Substitutions in an antibody Fv directed at a Bacillus phage gp6-like head-tail connector protein

The starting design is an antibody Fv modelled against a Bacillus phage gp6-like head-tail connector protein, or possibly one domain of it. All structures and effects on binding described here come from computer prediction, and none is measured.

Target: MLEEVKRYLRIDGDEEDQDIESFINTAKQDLIDAGVNENRLVTDLGKTAIKIIVGSLYDGEESKLSKTLLNIITKLKYCGEAP

Starting Fv: VH: DVQLQESGPSLVKPSQTLSLTCSVTGDSVTSNDWSWIRKFPGNRLEYMGYVIRDGVTLYNPSLKSRISITRDTSKNQYYLDLNSVTTEDTATYYCANFNGYYWGQGTLVTVSA VL: DIVLTQSPATLSVTPGNSVSLSCRASQSVEELLHWYQQKSHESPRLLIKFATTLMSGIPSRFSGSGSGTDFTLSINSVETEDFGMYFCQQDYSNPVTFGGGTKLEIK

Computed backbone of the complex, before any changes:
């Protein structure tokens, strides 16, 4: 996951690896706390959600609950079923 | 060291509600996603439904709103209620976490007049 | 519903020989395909998660392969304790579903 996130953020080198790992762990926990099962974090959609959250944390932007991110979280929780 | 134990009746009459309890030790009932799974005669498994950490439930549509899964955080238990049972609901019932790491021993419930 | 089709339904084998069990999904489940063993009078036991990840405490003679729709559980040099039922399960999409199972029995 680390290398995929570094590629997404266009980061070269290893100087920030511990910080990026911490952001990845935070994003995973945020998704789990929102009700996403941890197995679904390994899907393409789950990885996309992680990258979006880590990107916000890395850039110092407060979490923007974009319509896109909220829709992804809903899909991950319910897999197409309405609540 | 997480352990799950099913409890409840072994015999239920048709049209009644089947009610089972899963007692959880070694983990909080709010710290995991918890499932009910049953095995029919003939070795067919059915994933009945589960409750996620935030309390939302997701049910197999095949159970047509007959199913209810609930939790009690003070007793560290979660429950299955299956309404309007028929002989086709005769099965061994298991509690398990969603991800399949922890399983109860299973309890046979027979639906018979 | 995602249907998981396991084949063969029954597999007879002499201990020491190797076997492969098939699970085919009706649509892609990515890597979210898990394998369980169930022996008589026991609860299911998770063997392999995410198609290929061997669970702690499971003998190395078990392995899994595949992704998307076609999955295989392999047992190298079957031992007498390996006989029983084997199920695949997906949790990519609700409802969560199991395959119909493969019975591994002594030849």
């Amino acid at each position: 996951m680390l290398e995929e996130v570094k590629r997404y953020l266009r980061i070269d080198g290893d100087e920030e690896d511990q910080d990026i790992e911490s952001f990845i762990n935070t994003a995973k926990q945020d998704l789990i706390d929102a009700g996403v099962n941890e197995n679904r974090l390994v899907t393409d959609l789950g990885k996309t959600a992680i990258k979006i959250i880590v990107g916000s944390l890395y850039d110092g932007e407060e979490s923007k609950l974009s319509k896109t991110l909220l829709n992804i979280i809903t899909k991950l929780k319910y897999c197409g079923e309405a609540p | 060291d997480v352990q799950l134990q099913e409890s409840g009746p072994s015999l239920v009459k048709p049209s009644q509600t089947l009610s089972l309890t899963c007692s959880v030790t070694g983990d909080s009932v709010t710290s995991n996603d918890w499932s009910w799974i049953r095995k029919f005669p003939g070795n067919r498994l059915e994933y009945m439904g589960y409750v996620i950490r935030d309390g939302v439930t997701l049910y197999n549509p095949s159970l047509k709103s007959r199913i209810s899964i609930t939790r009690d955080t003070s007793k560290n238990q979660y429950y299955l209620d299956l309404n309007s049972v028929t002989t086709e609901d005769t099965a061994t019932y298991y509690c398990a976490n969603f991800n399949g790491y922890y399983w109860g021993q299973g309890t046979l419930v027979t639906v018979s007049a | 519903d995602i249907v998981l089709t396991q084949s063969p339904a029954t597999l007879s084998v002499t201990p020491g020989n190797s076997v492969s069990l098939s699970c085919r999904a009706s649509q892609s489940v990515e890597e979210l395909l898990h394998w369980y063993q169930q022996k008589s009078h026991e609860s299911p036991r998770l063997l392999i998660k995410f198609a290929t990840t061997l669970m702690s405490g499971i003998p190395s003679r078990f392995s899994g392969s595949g992704s998307g729709t076609d999955f295989t559980l392999s047992i190298n040099s079957v031992e007498t304790e390996d006989f029983g039922m084997y199920f695949c399960q997906q949790d990519y999409s609700n409802p969560v579903t199991f395959g119909g199972g493969t019975k591994l029995e002594i030849k």

Numbering is sequential along each chain. Binder residues are marked VH or VL, and the rest belong to the target.

The Fv sits across two stretches of the target. The first runs from Asn37 to Asp44 and is mostly helical. Here VH Asp33 and VH Phe98 meet Asn37, VH Asn99 hydrogen bonds to Asn37 and Glu38, and VH Tyr50 bonds to Arg40, while the VL loops cover Asn39, Arg40, Val42, Thr43 and Asp44. The second is a helix end and the loop after it. There VH Asp54 forms a salt bridge with Lys77, VH Val56 and VH Leu58 lie against Tyr78, and VL Asn94 reaches Tyr78 and Cys79. Each mutant is built on and compared with the reference, meaning the best design so far, initially this one.

1. Changing VH aspartate 33 to serine, in CDR-H1, is predicted to weaken binding. Aspartate hydrogen bonds to Asn37, whereas serine only grazes it, probably being too short to reach the amide well. VH Asn99 also loses its bond to Glu38, and a new backbone bond from VL Tyr92 to Arg40 apparently does not compensate.

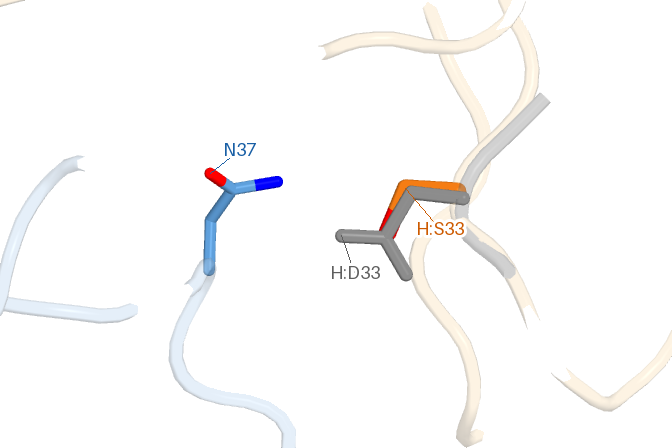
VH aspartate 33 to serine beside Asn37, with the old side chain in gray, the new one in orange and the target in blue. The close-ups each come from a single predicted structure, whose polar contacts are dashed; the text follows the consensus of the predictions, so the two can differ.

2. With VL glutamate 30 to histidine, in CDR-L1, predicted binding is much weaker. Glutamate lies against Thr43 and Asp44 and hydrogen bonds to the Asp44 backbone, despite the nearby like charge. Histidine makes no lasting contact, and VL Tyr92 comes off Thr43, although VL Asn94 picks up Glu81. Holding this edge of the site seems to matter more than removing the repulsion.

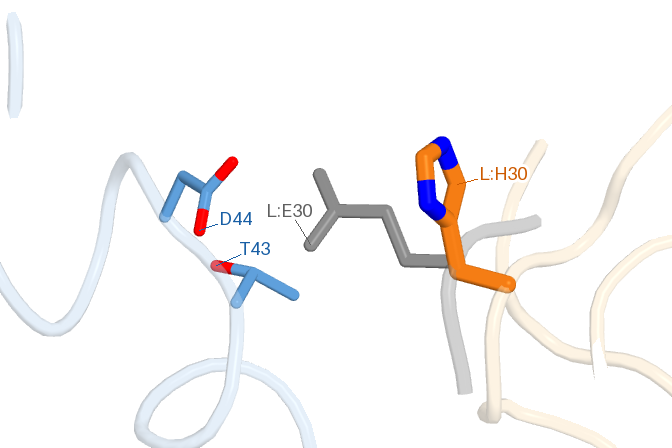
VL glutamate 30 to histidine, shown with Thr43 and Asp44.

3. A mutant combining VH tyrosine 50 to tryptophan, VH aspartate 54 to lysine and VL leucine 32 to threonine comes out far behind in the prediction. The model cannot place it reliably, so only the old contacts are known. VH Tyr50 bonds to Arg40, VH Asp54 pairs with Lys77, and VL Leu32 rests on Arg40 and Thr43. Putting a lysine opposite Lys77 is a plausible problem, but the blame cannot be divided.

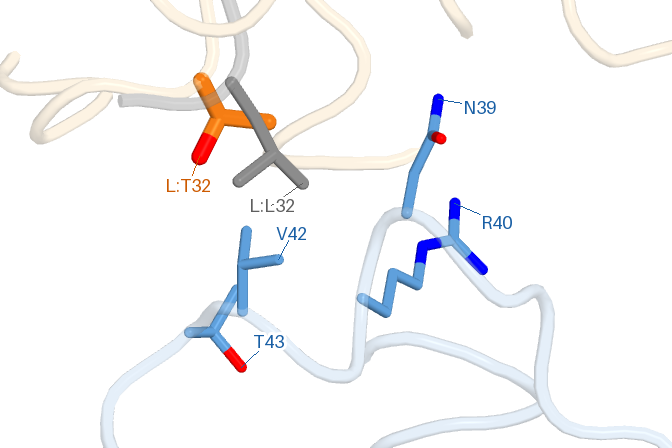
VL leucine 32 to threonine, overlaid on the reference pose with Asn39, Arg40, Val42 and Thr43.

4. VL aspartate 91 to serine, in CDR-L3, underperforms in silico. Serine keeps both the hydrogen bond to Asn39 and the backbone bond to Arg40, so the local contacts do not explain the result. Elsewhere, VL Tyr92 leaves Thr43 and VL Asn94 leaves Cys79, while contacts appear with Tyr78, Asn39 and Glu81. The loop may settle less well, or the negative charge near Arg40 may be missed.

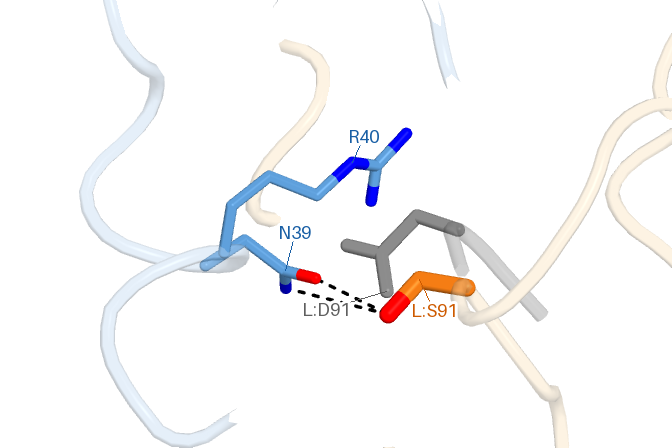
VL aspartate 91 to serine next to Asn39 and Arg40.

5. Taking VH phenylalanine 98 to serine, in CDR-H3, leaves predicted binding about the same, and the reference stays. The ring's contact with Asn37 disappears, as do the bonds from VH Asp33 to Asn37 and VH Asn99 to Glu38. New VL packing against Asn39 and Val42 may offset this. Mutant 1 loses the same bonds and does suffer, so their loss alone does not decide the outcome.

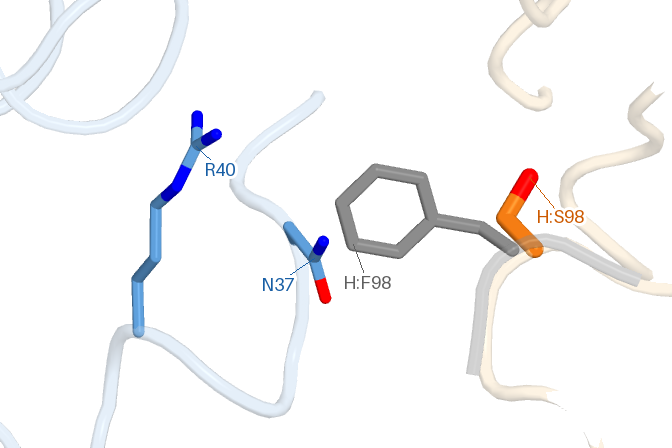
VH phenylalanine 98 to serine, with Asn37 and Arg40.

6. Together, VH tyrosine 50 to serine, VH phenylalanine 98 to isoleucine and VL asparagine 94 to aspartate make the Fv far less likely to bind, by the model. No dependable binding arrangement emerges. In the reference, VH Phe98 touches Asn37, while VH Tyr50 and VL Asn94 both bond to Arg40. VL Asn94 also bonds to the Tyr78 backbone, and aspartate would lack its donor group and add negative charge near Glu81. That is one possible cause among several.

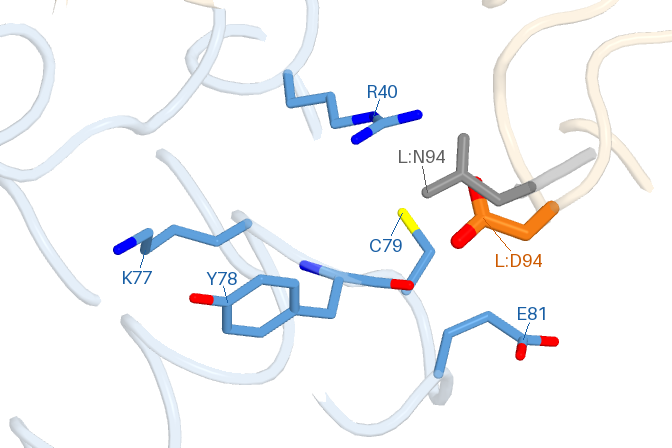
VL asparagine 94 to aspartate, superimposed on the reference pose with Arg40, Lys77, Tyr78, Cys79 and Glu81.

7. VH aspartate 33 to lysine is predicted to weaken binding greatly. The Asn37 hydrogen bond belongs to a short acidic side chain, and with a long positive one the model finds no convincing complex. Since serine costs less, lysine probably does more than remove a contact, perhaps through its length or reversed charge.

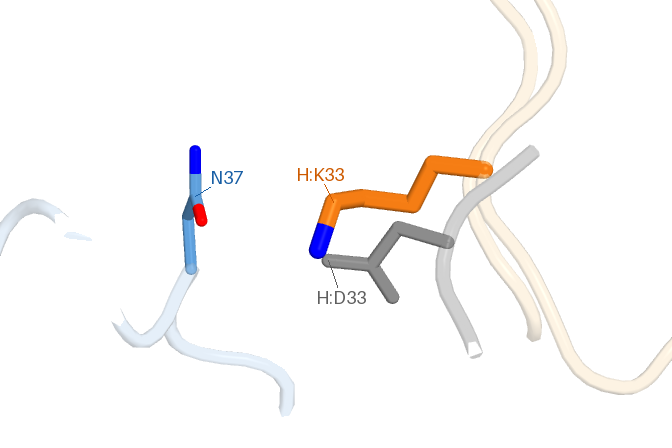
VH aspartate 33 to lysine near Asn37.

8. The combination of VH isoleucine 52 to leucine, VH leucine 58 to phenylalanine and VL asparagine 94 to lysine outperforms in silico and becomes the reference. Isoleucine only brushes Gly35 and Lys77, whereas VH Leu52 settles against Tyr78, which VH Phe58 also contacts, as its predecessor does. VL Lys94 gives up the Arg40 bond but retains the Tyr78 backbone bond and Cys79 contact. In addition, VH Asp54 now bonds to Tyr78, VH Val56 reaches Pro83, and the VL Tyr92 backbone bonds to Arg40. Fuller enclosure of the Tyr78 ring is a reasonable explanation, though no substitution is tested alone.

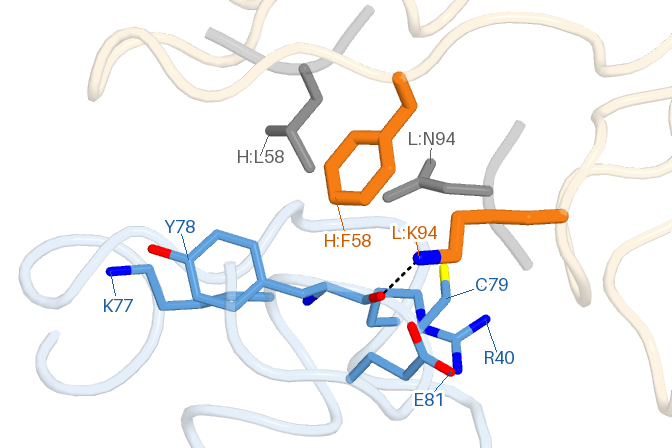
VL asparagine 94 to lysine and VH leucine 58 to phenylalanine, with Arg40, Lys77, Tyr78, Cys79 and Glu81.

9. Predicted binding is weaker with VH valine 56 to alanine, in CDR-H2. Valine fits against both Tyr78 and Pro83, and alanine's methyl hardly reaches either. VL Lys94 gains a salt bridge with Glu81, but the lost nonpolar packing appears to count for more.

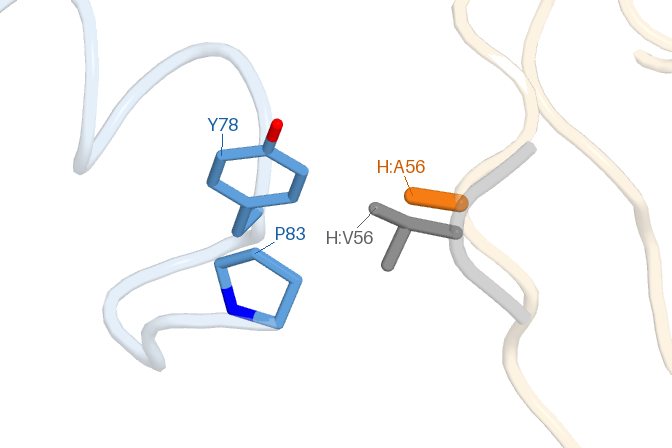
VH valine 56 to alanine beside Tyr78 and Pro83.

10. Introducing VH asparagine 99 to arginine, VH tyrosine 101 to glycine and VL aspartate 91 to asparagine leaves the mutant far behind in the prediction. Its position on the target is too uncertain to read. In the current reference, VH Asn99 bonds to Asn37 and Asn39, VH Tyr101 bonds to and lies against Glu38, and VL Asp91 holds Asn39 and Arg40. All the substitutions affect one polar cluster, which they probably disrupt, but their shares are unknown.

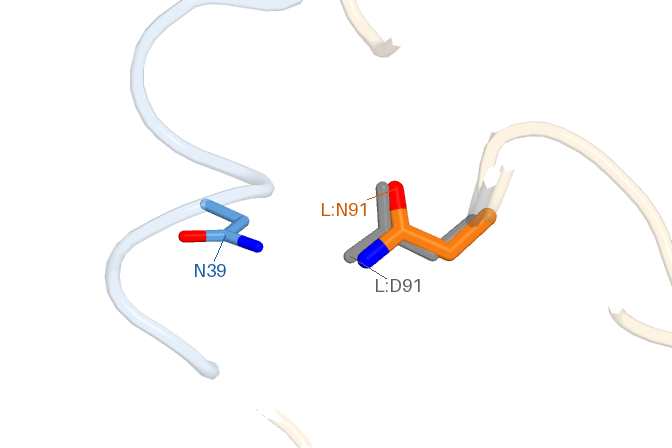
VL aspartate 91 to asparagine, placed on the reference pose with Asn39.

11. VH threonine 57 to alanine, in CDR-H2, is predicted to strengthen binding and is carried forward. Neither side chain makes a persistent target contact, so the contacts offer no explanation. The position lies between VH Val56 and VH Phe58, and an indirect effect on how they meet Tyr78 is conceivable.

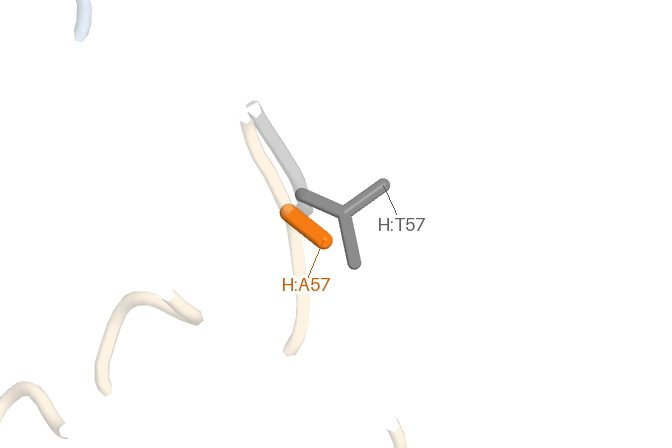
VH threonine 57 to alanine, with no target residue near enough to draw.

12. After VH asparagine 99 to phenylalanine, the Fv is much less likely to bind, by the model. The small amide bonds to both Asn37 and Asn39. A phenyl ring cannot make those bonds and needs more room, which may be why no reliable complex is found. This would also fit mutant 10, where bulky arginine occupies the position.

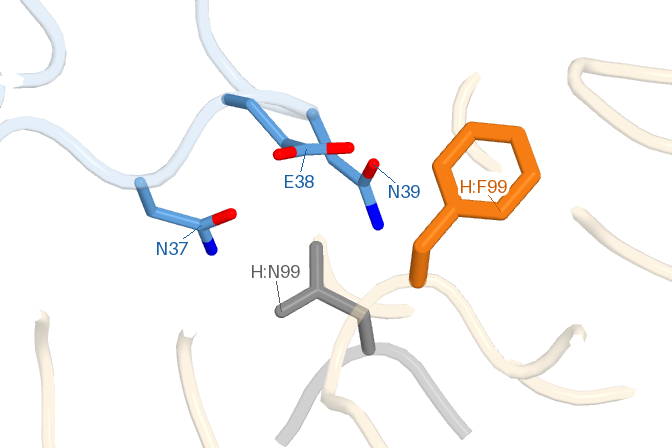
VH asparagine 99 to phenylalanine among Asn37, Glu38 and Asn39.

13. A mutant with VH phenylalanine 98 to tyrosine, VL methionine 55 to leucine and VL valine 96 to phenylalanine comes out ahead in the prediction and is the new reference. Tyrosine preserves the ring contact with Asn37, and VL position 55 stays clear of the target either way. VL Phe96 reaches Cys79, with which valine makes no regular contact. That added packing is the most visible candidate for the gain, although it is not isolated.

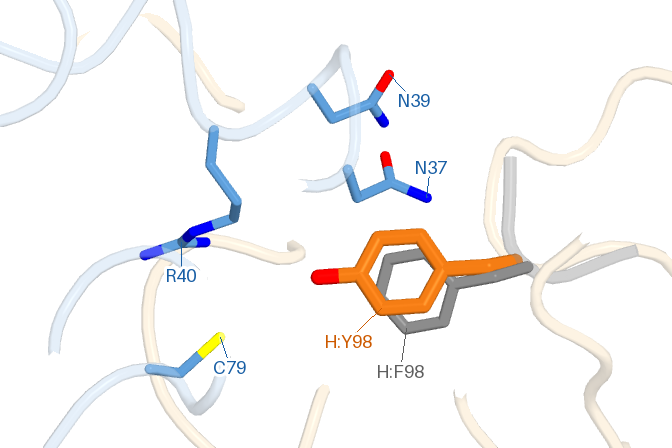
VH phenylalanine 98 to tyrosine, with Asn37, Asn39, Arg40 and Cys79.

14. Making VH tyrosine 50 to valine, VH valine 56 to methionine and VL glutamate 30 to arginine together is predicted to weaken binding. By now VH Tyr50 only skims Cys79, and valine loses even that. Methionine keeps the contacts with Tyr78 and Pro83. Arginine forms a salt bridge with Asp44 but gives up glutamate's packing and backbone bond. As with histidine, losing that hold may be costly, though the VH substitutions could also be responsible.

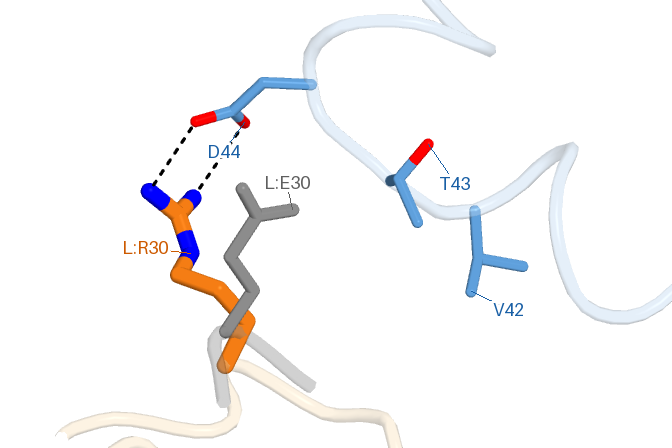
VL glutamate 30 to arginine, with Val42, Thr43 and Asp44.

15. The set of VH aspartate 33 to glutamate, VH tyrosine 50 to glutamate and VH leucine 52 to asparagine underperforms in silico. Glutamate at VH 33 keeps the Asn37 bond and adds packing, but the new residues at VH 50 and 52 lose touch with Cys79 and Tyr78, respectively. VH Asp54 and VH Val56 also let go of Tyr78, and VL Lys49 trades its Glu38 salt bridge for a bond to Asn39. New contacts with Glu81 and the Ile32 backbone do not rescue it. Uncovering Tyr78 is a likely contributor.

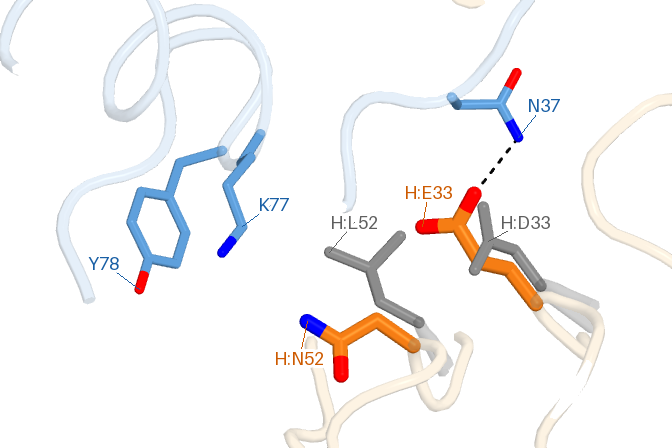
VH aspartate 33 to glutamate and VH leucine 52 to asparagine, with Asn37, Lys77 and Tyr78.

The best design overall is mutant 13, with much stronger predicted binding than the start and a confidently modelled interface. It carries VH Leu52, Ala57, Phe58 and Tyr98, and VL Leu55, Lys94 and Phe96.

Final Fv: VH: DVQLQESGPSLVKPSQTLSLTCSVTGDSVTSNDWSWIRKFPGNRLEYMGYVLRDGVAFYNPSLKSRISITRDTSKNQYYLDLNSVTTEDTATYYCANYNGYYWGQGTLVTVSA VL: DIVLTQSPATLSVTPGNSVSLSCRASQSVEELLHWYQQKSHESPRLLIKFATTLLSGIPSRFSGSGSGTDFTLSINSVETEDFGMYFCQQDYSKPFTFGGGTKLEIK

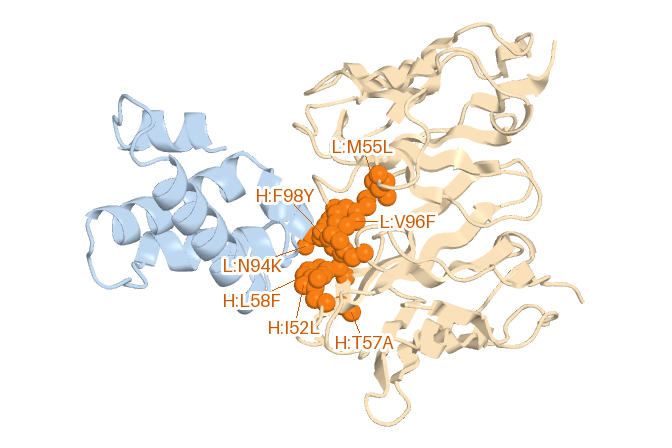
The whole final complex, with the target in pale blue, the Fv in pale orange and side chains that differ from the start as orange spheres.

Around Tyr78, Cys79 and Pro83, the predictions favor nonpolar side chains large enough to make contact: leucine at VH 52, valine at VH 56, and phenylalanine at VH 58 and VL 96. These are flanked by VH Asp54, paired with Lys77, and VL Lys94, bonded to the Tyr78 backbone. Of these positions, only VH 56 is tested alone. Alanine is favored at VH 57, for reasons the contacts do not show.

Along Asn37 to Arg40, the predictions favor compact hydrogen-bonding residues, namely VH Asp33, VH Asn99 and VL Asp91, with VH Tyr101 and VL Lys49 attending Glu38. VH 98 is more tolerant. Farther along, VL Phe50 and VL Leu32 cover Val42 and its neighbors, and VL Glu30 is worth keeping despite its closeness to Asp44.

The predictions argue against bulk at VH 99, lysine at VH 33, serine at VH 33 or VL 91, histidine at VL 30, and thinning the packing around Tyr78. Every mutant that replaces VH Tyr50 also falls behind, but always with other substitutions present, so that position's own role remains open.